Target, the ribonuclease P protein component of a Chlamydiota bacterium: MSRLKTNGEYRHLRSHSQSHFGQWIIIDYARFSNEESRYGITVTKKFGKAHERNRFKRIVREAFRLAPLPEGIWMNIRPLKKPQSTLDIKSDLDGFHTQQRAKTSC

Starting binder, a 124-residue nanobody: QVQLVESGGSLVQPGGSLRLSCAASGRGSNIYAAGWFRQAPGKEREFVAAINLKNGMTNYADSAKGRFTLSRDNTKNTVYLQMNSLKPDDTAVYYCAAEVRLPDDLKWPDDVYWGQGTQVTVSS

The two are predicted to dock like this:
């Protein structure tokens, strides 16, 4: 699973994105069939100090290592509440994955 | 400026029902996603339910599944939480959070706003 890196990639996601609210994070996402899944992280100064923002980015990256999503989804992860651990983020990612699988089965 | 206003909180008996509303103000504003959270005294604010208004997908906390239903009035820029079979454990201040976009705003990601909360009390 790759990272979103360029302004062009973020703009491409923006043009098709929808938002999923979880307990700890918001996932801005779009489906791009037959493409590698990618994710980015957006955290602003309103969330907290630099060390808090960096911790958020770190636990999001670790959550993706533990529970990678299926291919064909581009995502931007941003905080809704301050998570206590990687497991909080993983819980939201698992819930998102379950919802996305249910909708594609219909 | 965008404001979210919750309403509908009340005192009800166990087994009763309430409908909460969350309305976004601001000329031409639109809600694109919304969620309900609640905070009981002495506890952390917790997730209840959320809706993606572009595709209608919903997700519910385990405590809400089967009892709570989200809906939207497309003409009023308002999201509703219908709460049935209420229990004393549902007692909390309920907060709405919503992703709102103003007309001609090209900013992304959209800002998320929180309401002031509405009190729900379920007592036997």
């Amino acid at each position: 699973m790759s990272r979103l890196k360029t302004n062009g990639e973020y703009r491409h996601l923006r043009s098709h994105s929808q938002s999923h609210f979880g307990q700890w994070i918001i996932i801005d996402y779009a489906r791009f069939s037959n493409e590698e899944s990618r994710y980015g992280i957006t955290v602003t100064k309103k969330f907290g100090k630099a060390h808090e923002r960096n911790r958020f980015k770190r636990i999001v990256r670790e959550a993706f290592r533990l529970a990678p999503l299926p291919e064909g989804i581009w995502m931007n992860i941003r905080p809704l509440k301050k998570p206590q651990s990687t497991l909080d983020i993983k819980s939201d990612l698992d819930g998102f994955h379950t919802q996305q699988r249910a909708k594609t089965s219909c | 400026q965008v404001q979210l206003v919750e309403s509908g909180g009340s005192l009800v008996q166990p087994g009763g029902s309430l409908r909460l509303s969350c309305a976004a103000s601001g000329r031409g504003s639109n809600i694109y996603a919304a969620g309900w959270f609640r905070q009981a005294p002495g506890k952390e604010r917790e997730f209840v339910a959320a809706i993606n208004l572009k595709n209608g997908m919903t997700n519910y906390a385990d405590s809400a599944k089967g009892r709570f239903t989200l809906s939207r009035d497309n003409t009023k820029n308002t999201v509703y939480l219908q709460m049935n079979s209420l229990k004393p454990d549902d007692t909390a201040v309920y907060y709405c959070a919503a992703e709102v976009r103003l007309p001609d705003d090209l900013k992304w990601p959209d800002d998320v706003y929180w309401g002031q909360g509405t009190q729900v009390t379920v007592s036997s």

The site centers on the target's strand residues Q18 to F21, I26, D28, Y29, N76 and R78. Around them lie its helical residues Y10, L13, R14, Q99 and K103, and loop residues such as S17 and L80. Numbering is sequential along each chain and follows no antibody scheme. All structures and binding outcomes here are computed, and none has been measured.

Design 1. Provided M57S is present, the binder's hold on the target is predicted to loosen sharply. In CDR2, M57 lies against target Q99 and K103, whereas serine only grazes Q99. In this parent sequence, the long methionine probably supplies helix coverage that the short side chain fails to replace.

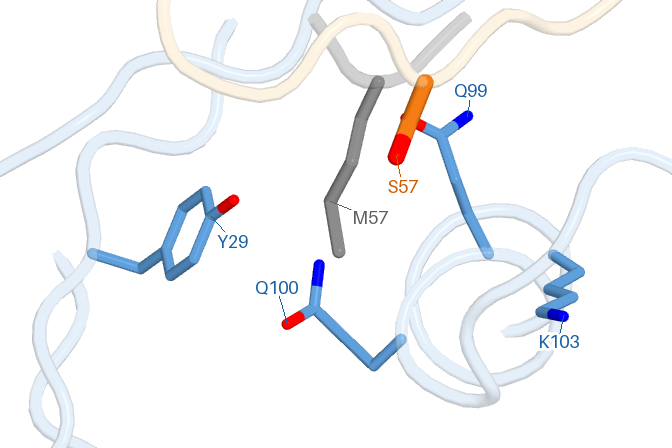
M57S, with the old side chain in gray, the new one in orange, and target Y29, Q99, Q100 and K103 in blue. Only one of the repeated predictions is pictured each time, with dashes for its possible hydrogen bonds; some don't hold up in repeat predictions, and the text doesn't count them.

Design 2. W108F: predicted binding improves over the parent sequence. Phenylalanine keeps this CDR3 position's packing with target Y10, L13, R14, D28 and N76. The tryptophan's hydrogen bond to target S17 goes, but binder R101 now bonds to S17 and to the target R14 backbone. The smaller ring may fill the site adequately while letting the loop settle. W108F is carried forward.

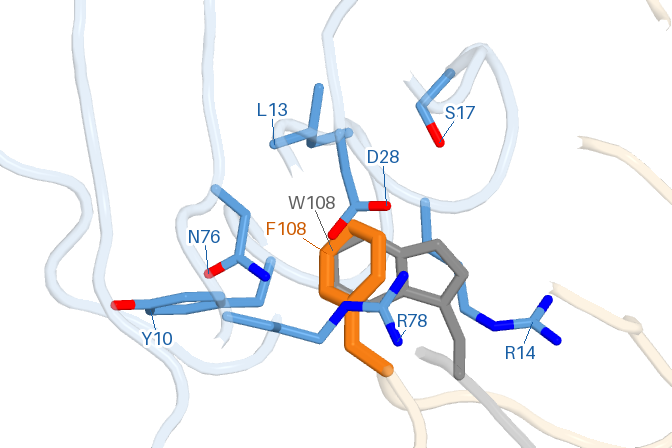
W108F among target Y10, L13, R14, S17, D28 and N76.

Design 3. The predicted outcome of N59Y+K107T is a large loss of binding. In the parent sequence, N59 in CDR2 hydrogen-bonds to the target F21 backbone, and the backbone of K107 in CDR3 bonds to target R14. The mutant cannot be placed reliably on the target, so its contacts are unknown and neither mutation can be singled out.

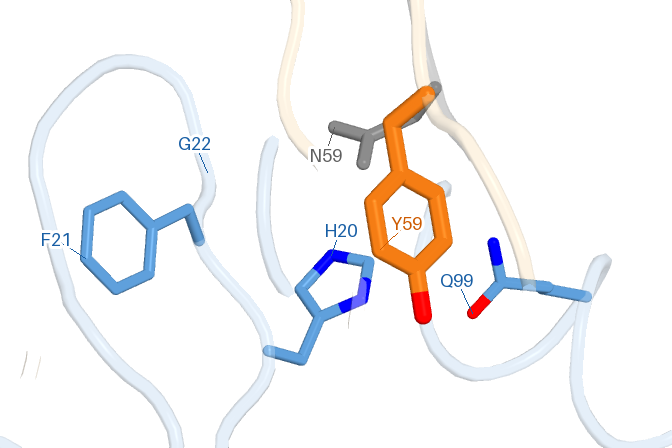
N59Y laid onto the parent's pose, near target H20, F21, G22 and Q99.

Design 4. The modeled complex suggests that A33V greatly loosens binding. Valine at this CDR1 position meets target S19 and F21 just as alanine does, but binder N52 loses its hydrogen bond to target Y29, and binder K54 leaves target Q18. The extra bulk plausibly nudges CDR2 out of place.

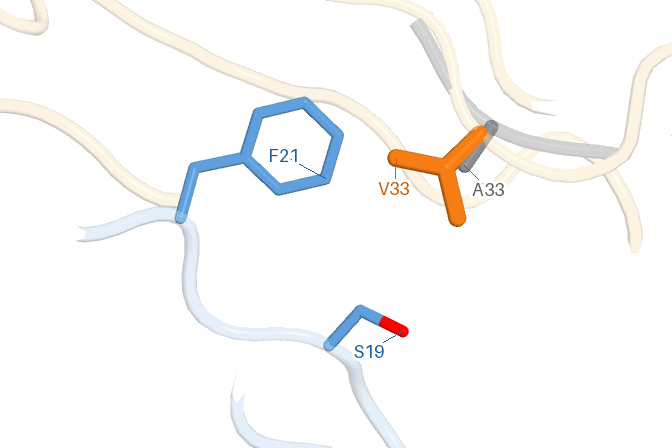
A33V beside target S19 and F21, with the parent binder laid onto the new pose.

Design 5. Upon N55Q, the complex is expected to form less readily. N55 in CDR2 hydrogen-bonds to target Q18 and Y29, while glutamine merely rests against Q18. The amide is the same, so the added methylene probably carries it beyond good bonding geometry.

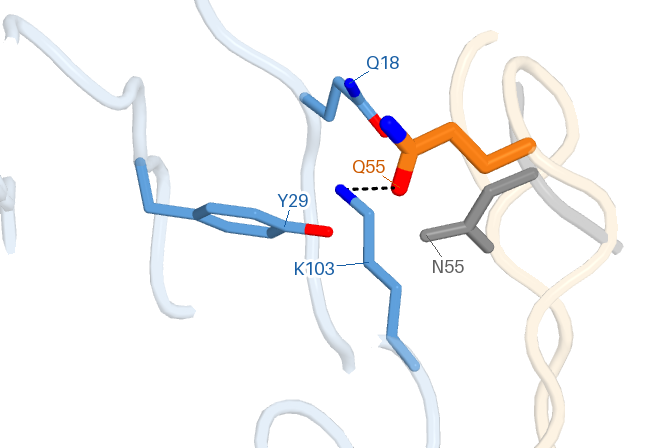
N55Q near target Q18, Y29 and K103.

Design 6. With N55P present, the binder's modeled hold loosens severely. Proline makes no lasting contact with the target, and the hydrogen bonds to target Q18 and Y29 vanish from binder N52 as well as from position 55. Proline has no donor to offer, and its ring may also distort the CDR2 turn.

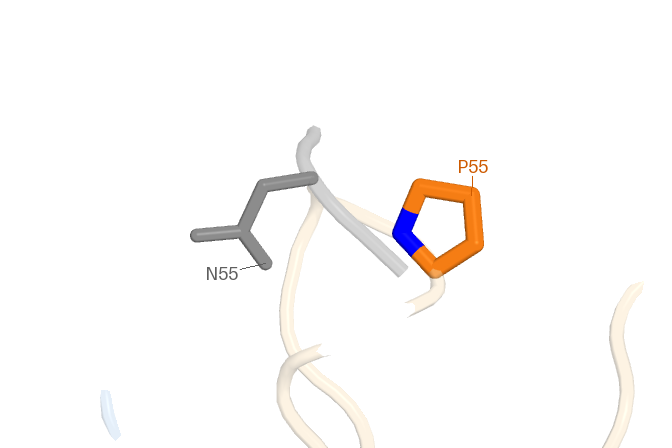
N55P with the parent binder laid onto the new pose and no target residue close enough to draw.

Design 7. F108D+V112T: predicted binding deteriorates steeply versus the parent sequence. Before the change, F108 sits among target Y10, L13, R14, D28 and N76, and V112, also in CDR3, touches target I26 and L80. No trustworthy pose emerges afterward. Making both side chains polar, with a possible charge clash at target D28, is a likely cause, though their effects cannot be separated.

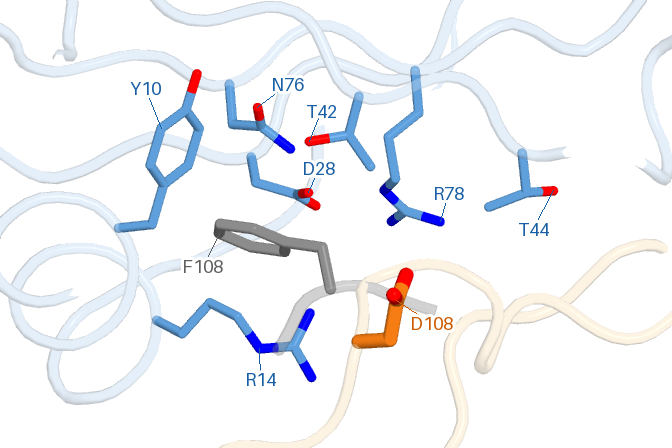
F108D with target Y10, R14, D28, T42, N76 and R78.

Design 8. The computed outcome of T58P is a large loss of binding. The backbone hydrogen bond from this CDR2 position to target Q99 survives, and packing against target R78 passes from binder P109 to binder E99. These contacts do not explain the loss, although proline could strain the binder's own backbone.

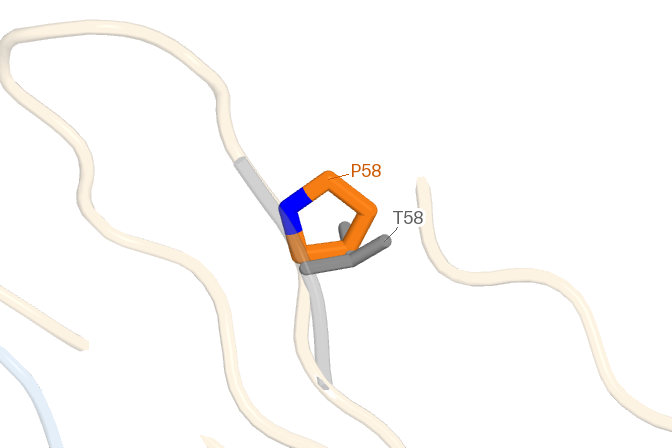
T58P, with no target residue near enough to be shown.

Design 9. Modeling suggests that N52F loosens binding drastically. N52 in CDR2 hydrogen-bonds to target Q18 and Y29, and the mutant finds no dependable placement. A phenyl ring cannot make those bonds and is probably too large for this polar spot.

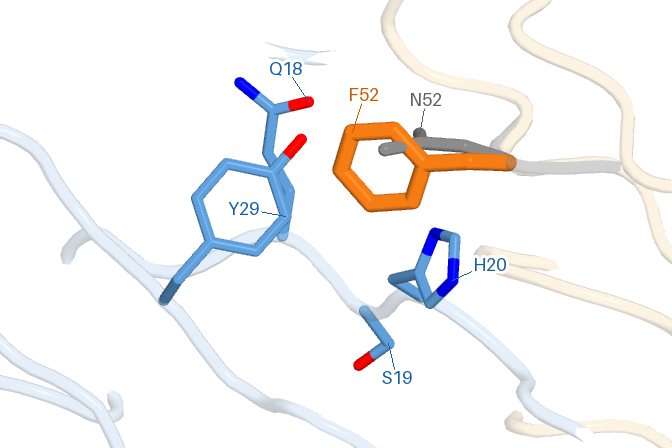
N52F laid onto the parent's pose, with target Q18, S19, H20 and Y29.

Design 10. Upon A34V, the complex is predicted to form far less readily. A34 in CDR1 only brushes target F21, and valine has no consistent target contact. Elsewhere, binder K54 leaves target Q18, while binder F37 gains contact with target F21 and binder E99 adds interactions with target S19 and R78. These mixed shifts give no clear reason for so large a drop.

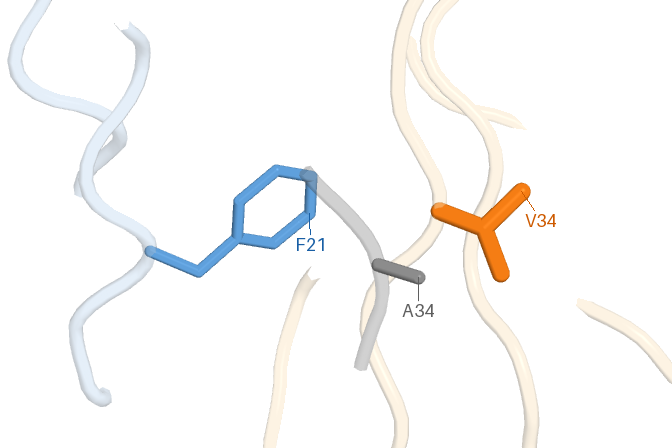
A34V near target F21.

Design 11. Provided A34V+E99I is present, the binder's hold is predicted to tighten. E99 in CDR3 forms a salt bridge with target R78 but also sits near the like charge of target D28. Isoleucine gives up both, stays against target S19 and F21, and reaches target I26, while binder V34 only skims F21. Since A34V alone does badly on the same parent sequence, the gain points to E99I, at least alongside V34. Relief of repulsion and added nonpolar packing seem to outweigh the salt bridge. Both mutations are carried forward.

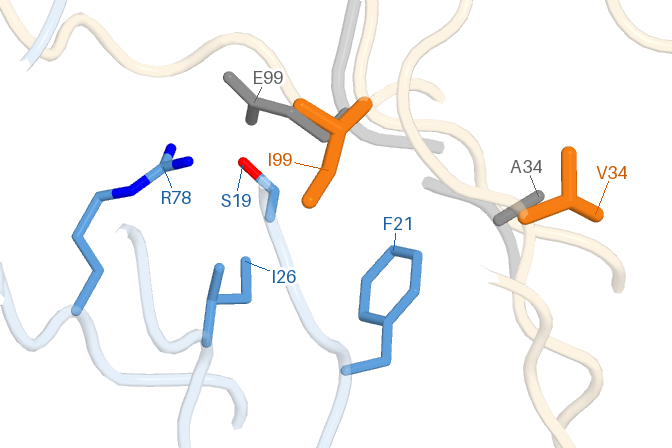
A34V+E99I with target S19, F21, I26 and R78.

Design 12. Y32K: computed binding improves over the parent sequence. Y32 in CDR1 makes only glancing contact with target S17 and S19. Lysine hydrogen-bonds to the side chain and backbone of S17 and lies along target Q18. Its flexible chain apparently delivers a donor to oxygens that the rigid ring does not engage. Y32K joins the parent sequence.

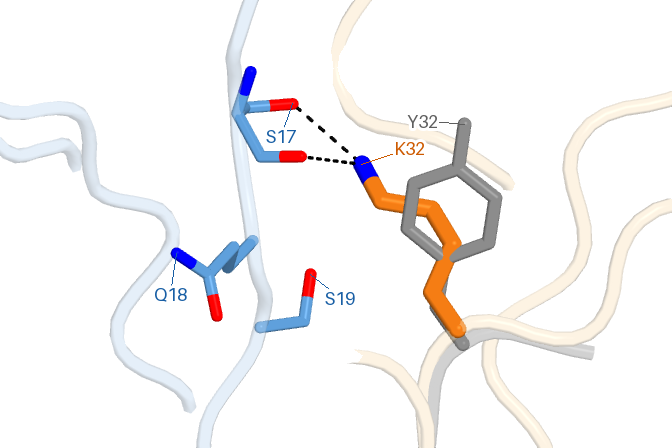
Y32K beside target S17, Q18 and S19.

Design 13. The expected outcome of G35L+T58R is a heavy loss of binding. G35 in CDR1 hardly meets target F21, whereas leucine presses against target F21 and L80. Binder R58 lacks the threonine's backbone bond to target Q99. The whole pose shifts, and binder K32 loses its bonds to target S17. Leucine may act as a wedge, but the arginine could also be responsible.

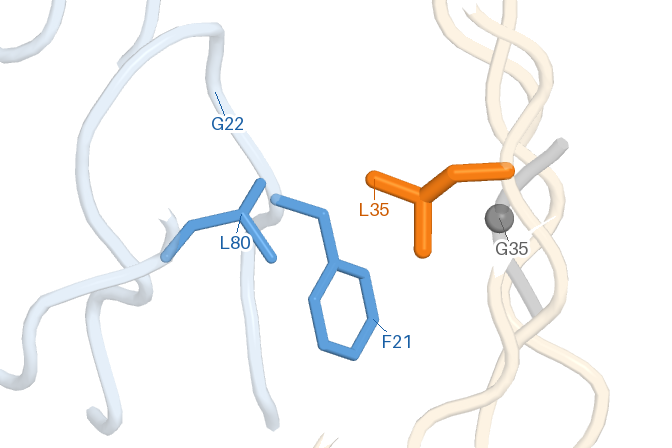
G35L with target F21, G22 and L80.

Design 14. The modeled complex suggests that N59I+D105N loosens binding. Isoleucine touches target H20 and G95 but cannot make the asparagine's hydrogen bond to the target F21 backbone. In CDR3, N105 gives up the aspartate's backbone bond to target R14 and just brushes target R11. Either missing bond could contribute, as could the loss of binder K32's bond to the target S17 backbone.

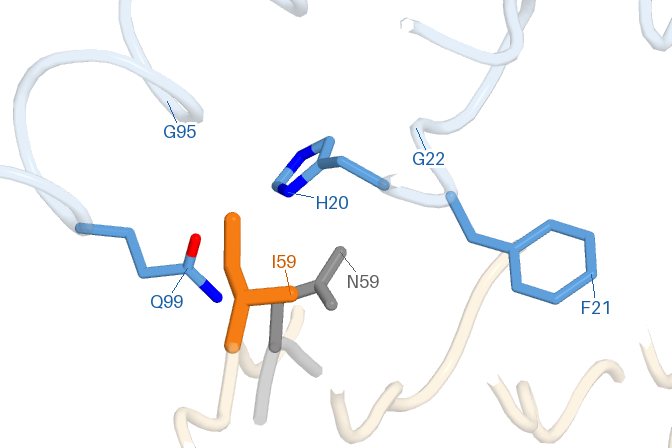
N59I near target H20, F21, G22, G95 and Q99.

Design 15. Upon I99L, the complex is expected to form less readily. Leucine keeps target F21 and I26 but trades target S19 for R78. Binder A33 also leaves S19, and binder K32 exchanges its bond to the target S17 backbone for a bond to S19 and a salt bridge with target D28. The isomers are similarly hydrophobic, so isoleucine's branching near the backbone probably fits better.

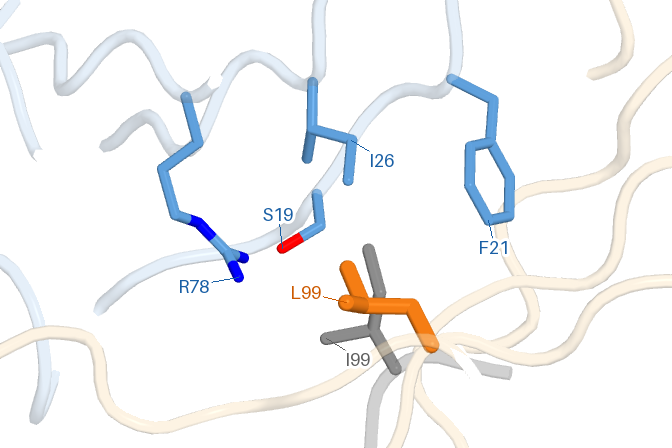
I99L with target S19, F21, I26 and R78.

Design 16. With K54R present, the binder's predicted hold stays about the same. Either side chain at this CDR2 position leans on target Q18, suggesting that one long, positive residue serves as well as the other. The parent sequence keeps K54.

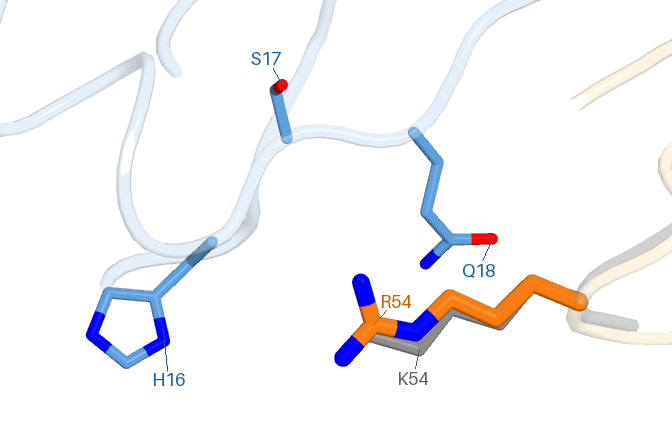
K54R near target H16, S17 and Q18.

Design 17. L53W+M57S: predicted binding holds about steady versus the parent sequence. Neither residue at CDR2 position 53 stays in contact with the target. M57 spans target Q99, Q100 and K103, while serine contacts only Q99, but this time hydrogen-bonds to it, and binder N59 also meets Q99. This may offset the cost seen in design 1, though whether L53W or the changed parent sequence allows it is unresolved. Neither mutation is kept.

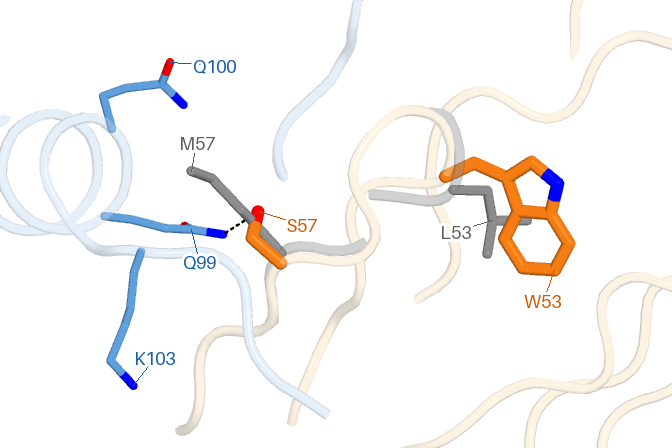
L53W+M57S with target Q99, Q100 and K103.

The best design overall is design 12, which carries Y32K+A34V+E99I+W108F. Its modeled interface is confident, and it is predicted to bind far better than the starting nanobody.

Final sequence: QVQLVESGGSLVQPGGSLRLSCAASGRGSNIKAVGWFRQAPGKEREFVAAINLKNGMTNYADSAKGRFTLSRDNTKNTVYLQMNSLKPDDTAVYYCAAIVRLPDDLKFPDDVYWGQGTQVTVSS

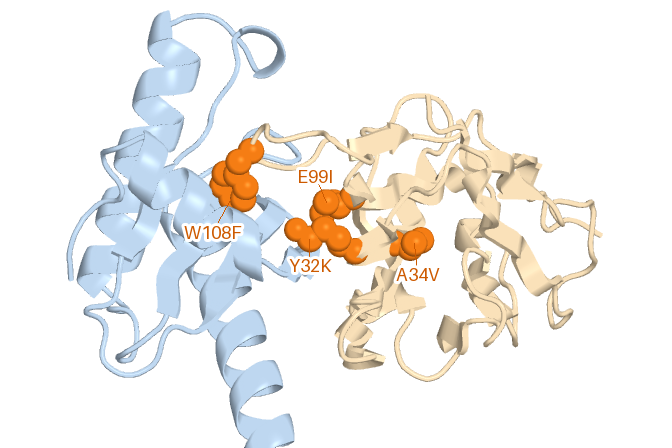
The whole final complex, with the target in pale blue, the binder in pale orange and the side chains that differ from the start as orange spheres.

The predictions favor a binder that surrounds target F21 with closely fitted nonpolar side chains. Binder A33, A50 and framework F37 and F47 share this job with position 99, where isoleucine is preferred over leucine or glutamate. At binder 108, phenylalanine suits the site formed by target Y10, L13, R14, D28 and N76 better than tryptophan does.

Around this core, the predictions favor polar groups of suitable reach: binder K32 for target S17, binder N52 and N55 for target Q18 and Y29, and probably binder N59 for the target F21 backbone. Binder position 54 accepts lysine or arginine. Methionine is the safer choice at binder 57, where tolerance of serine depends on context.

The binder changes to avoid, by these predictions, are added bulk at 33 or 52, glutamine at 55, proline at 55 or 58, and valine at 34 while 99 is still glutamate. Leucine at 35 and polar replacements at 108 and 112 also look unfavorable, although that evidence comes only from paired mutations.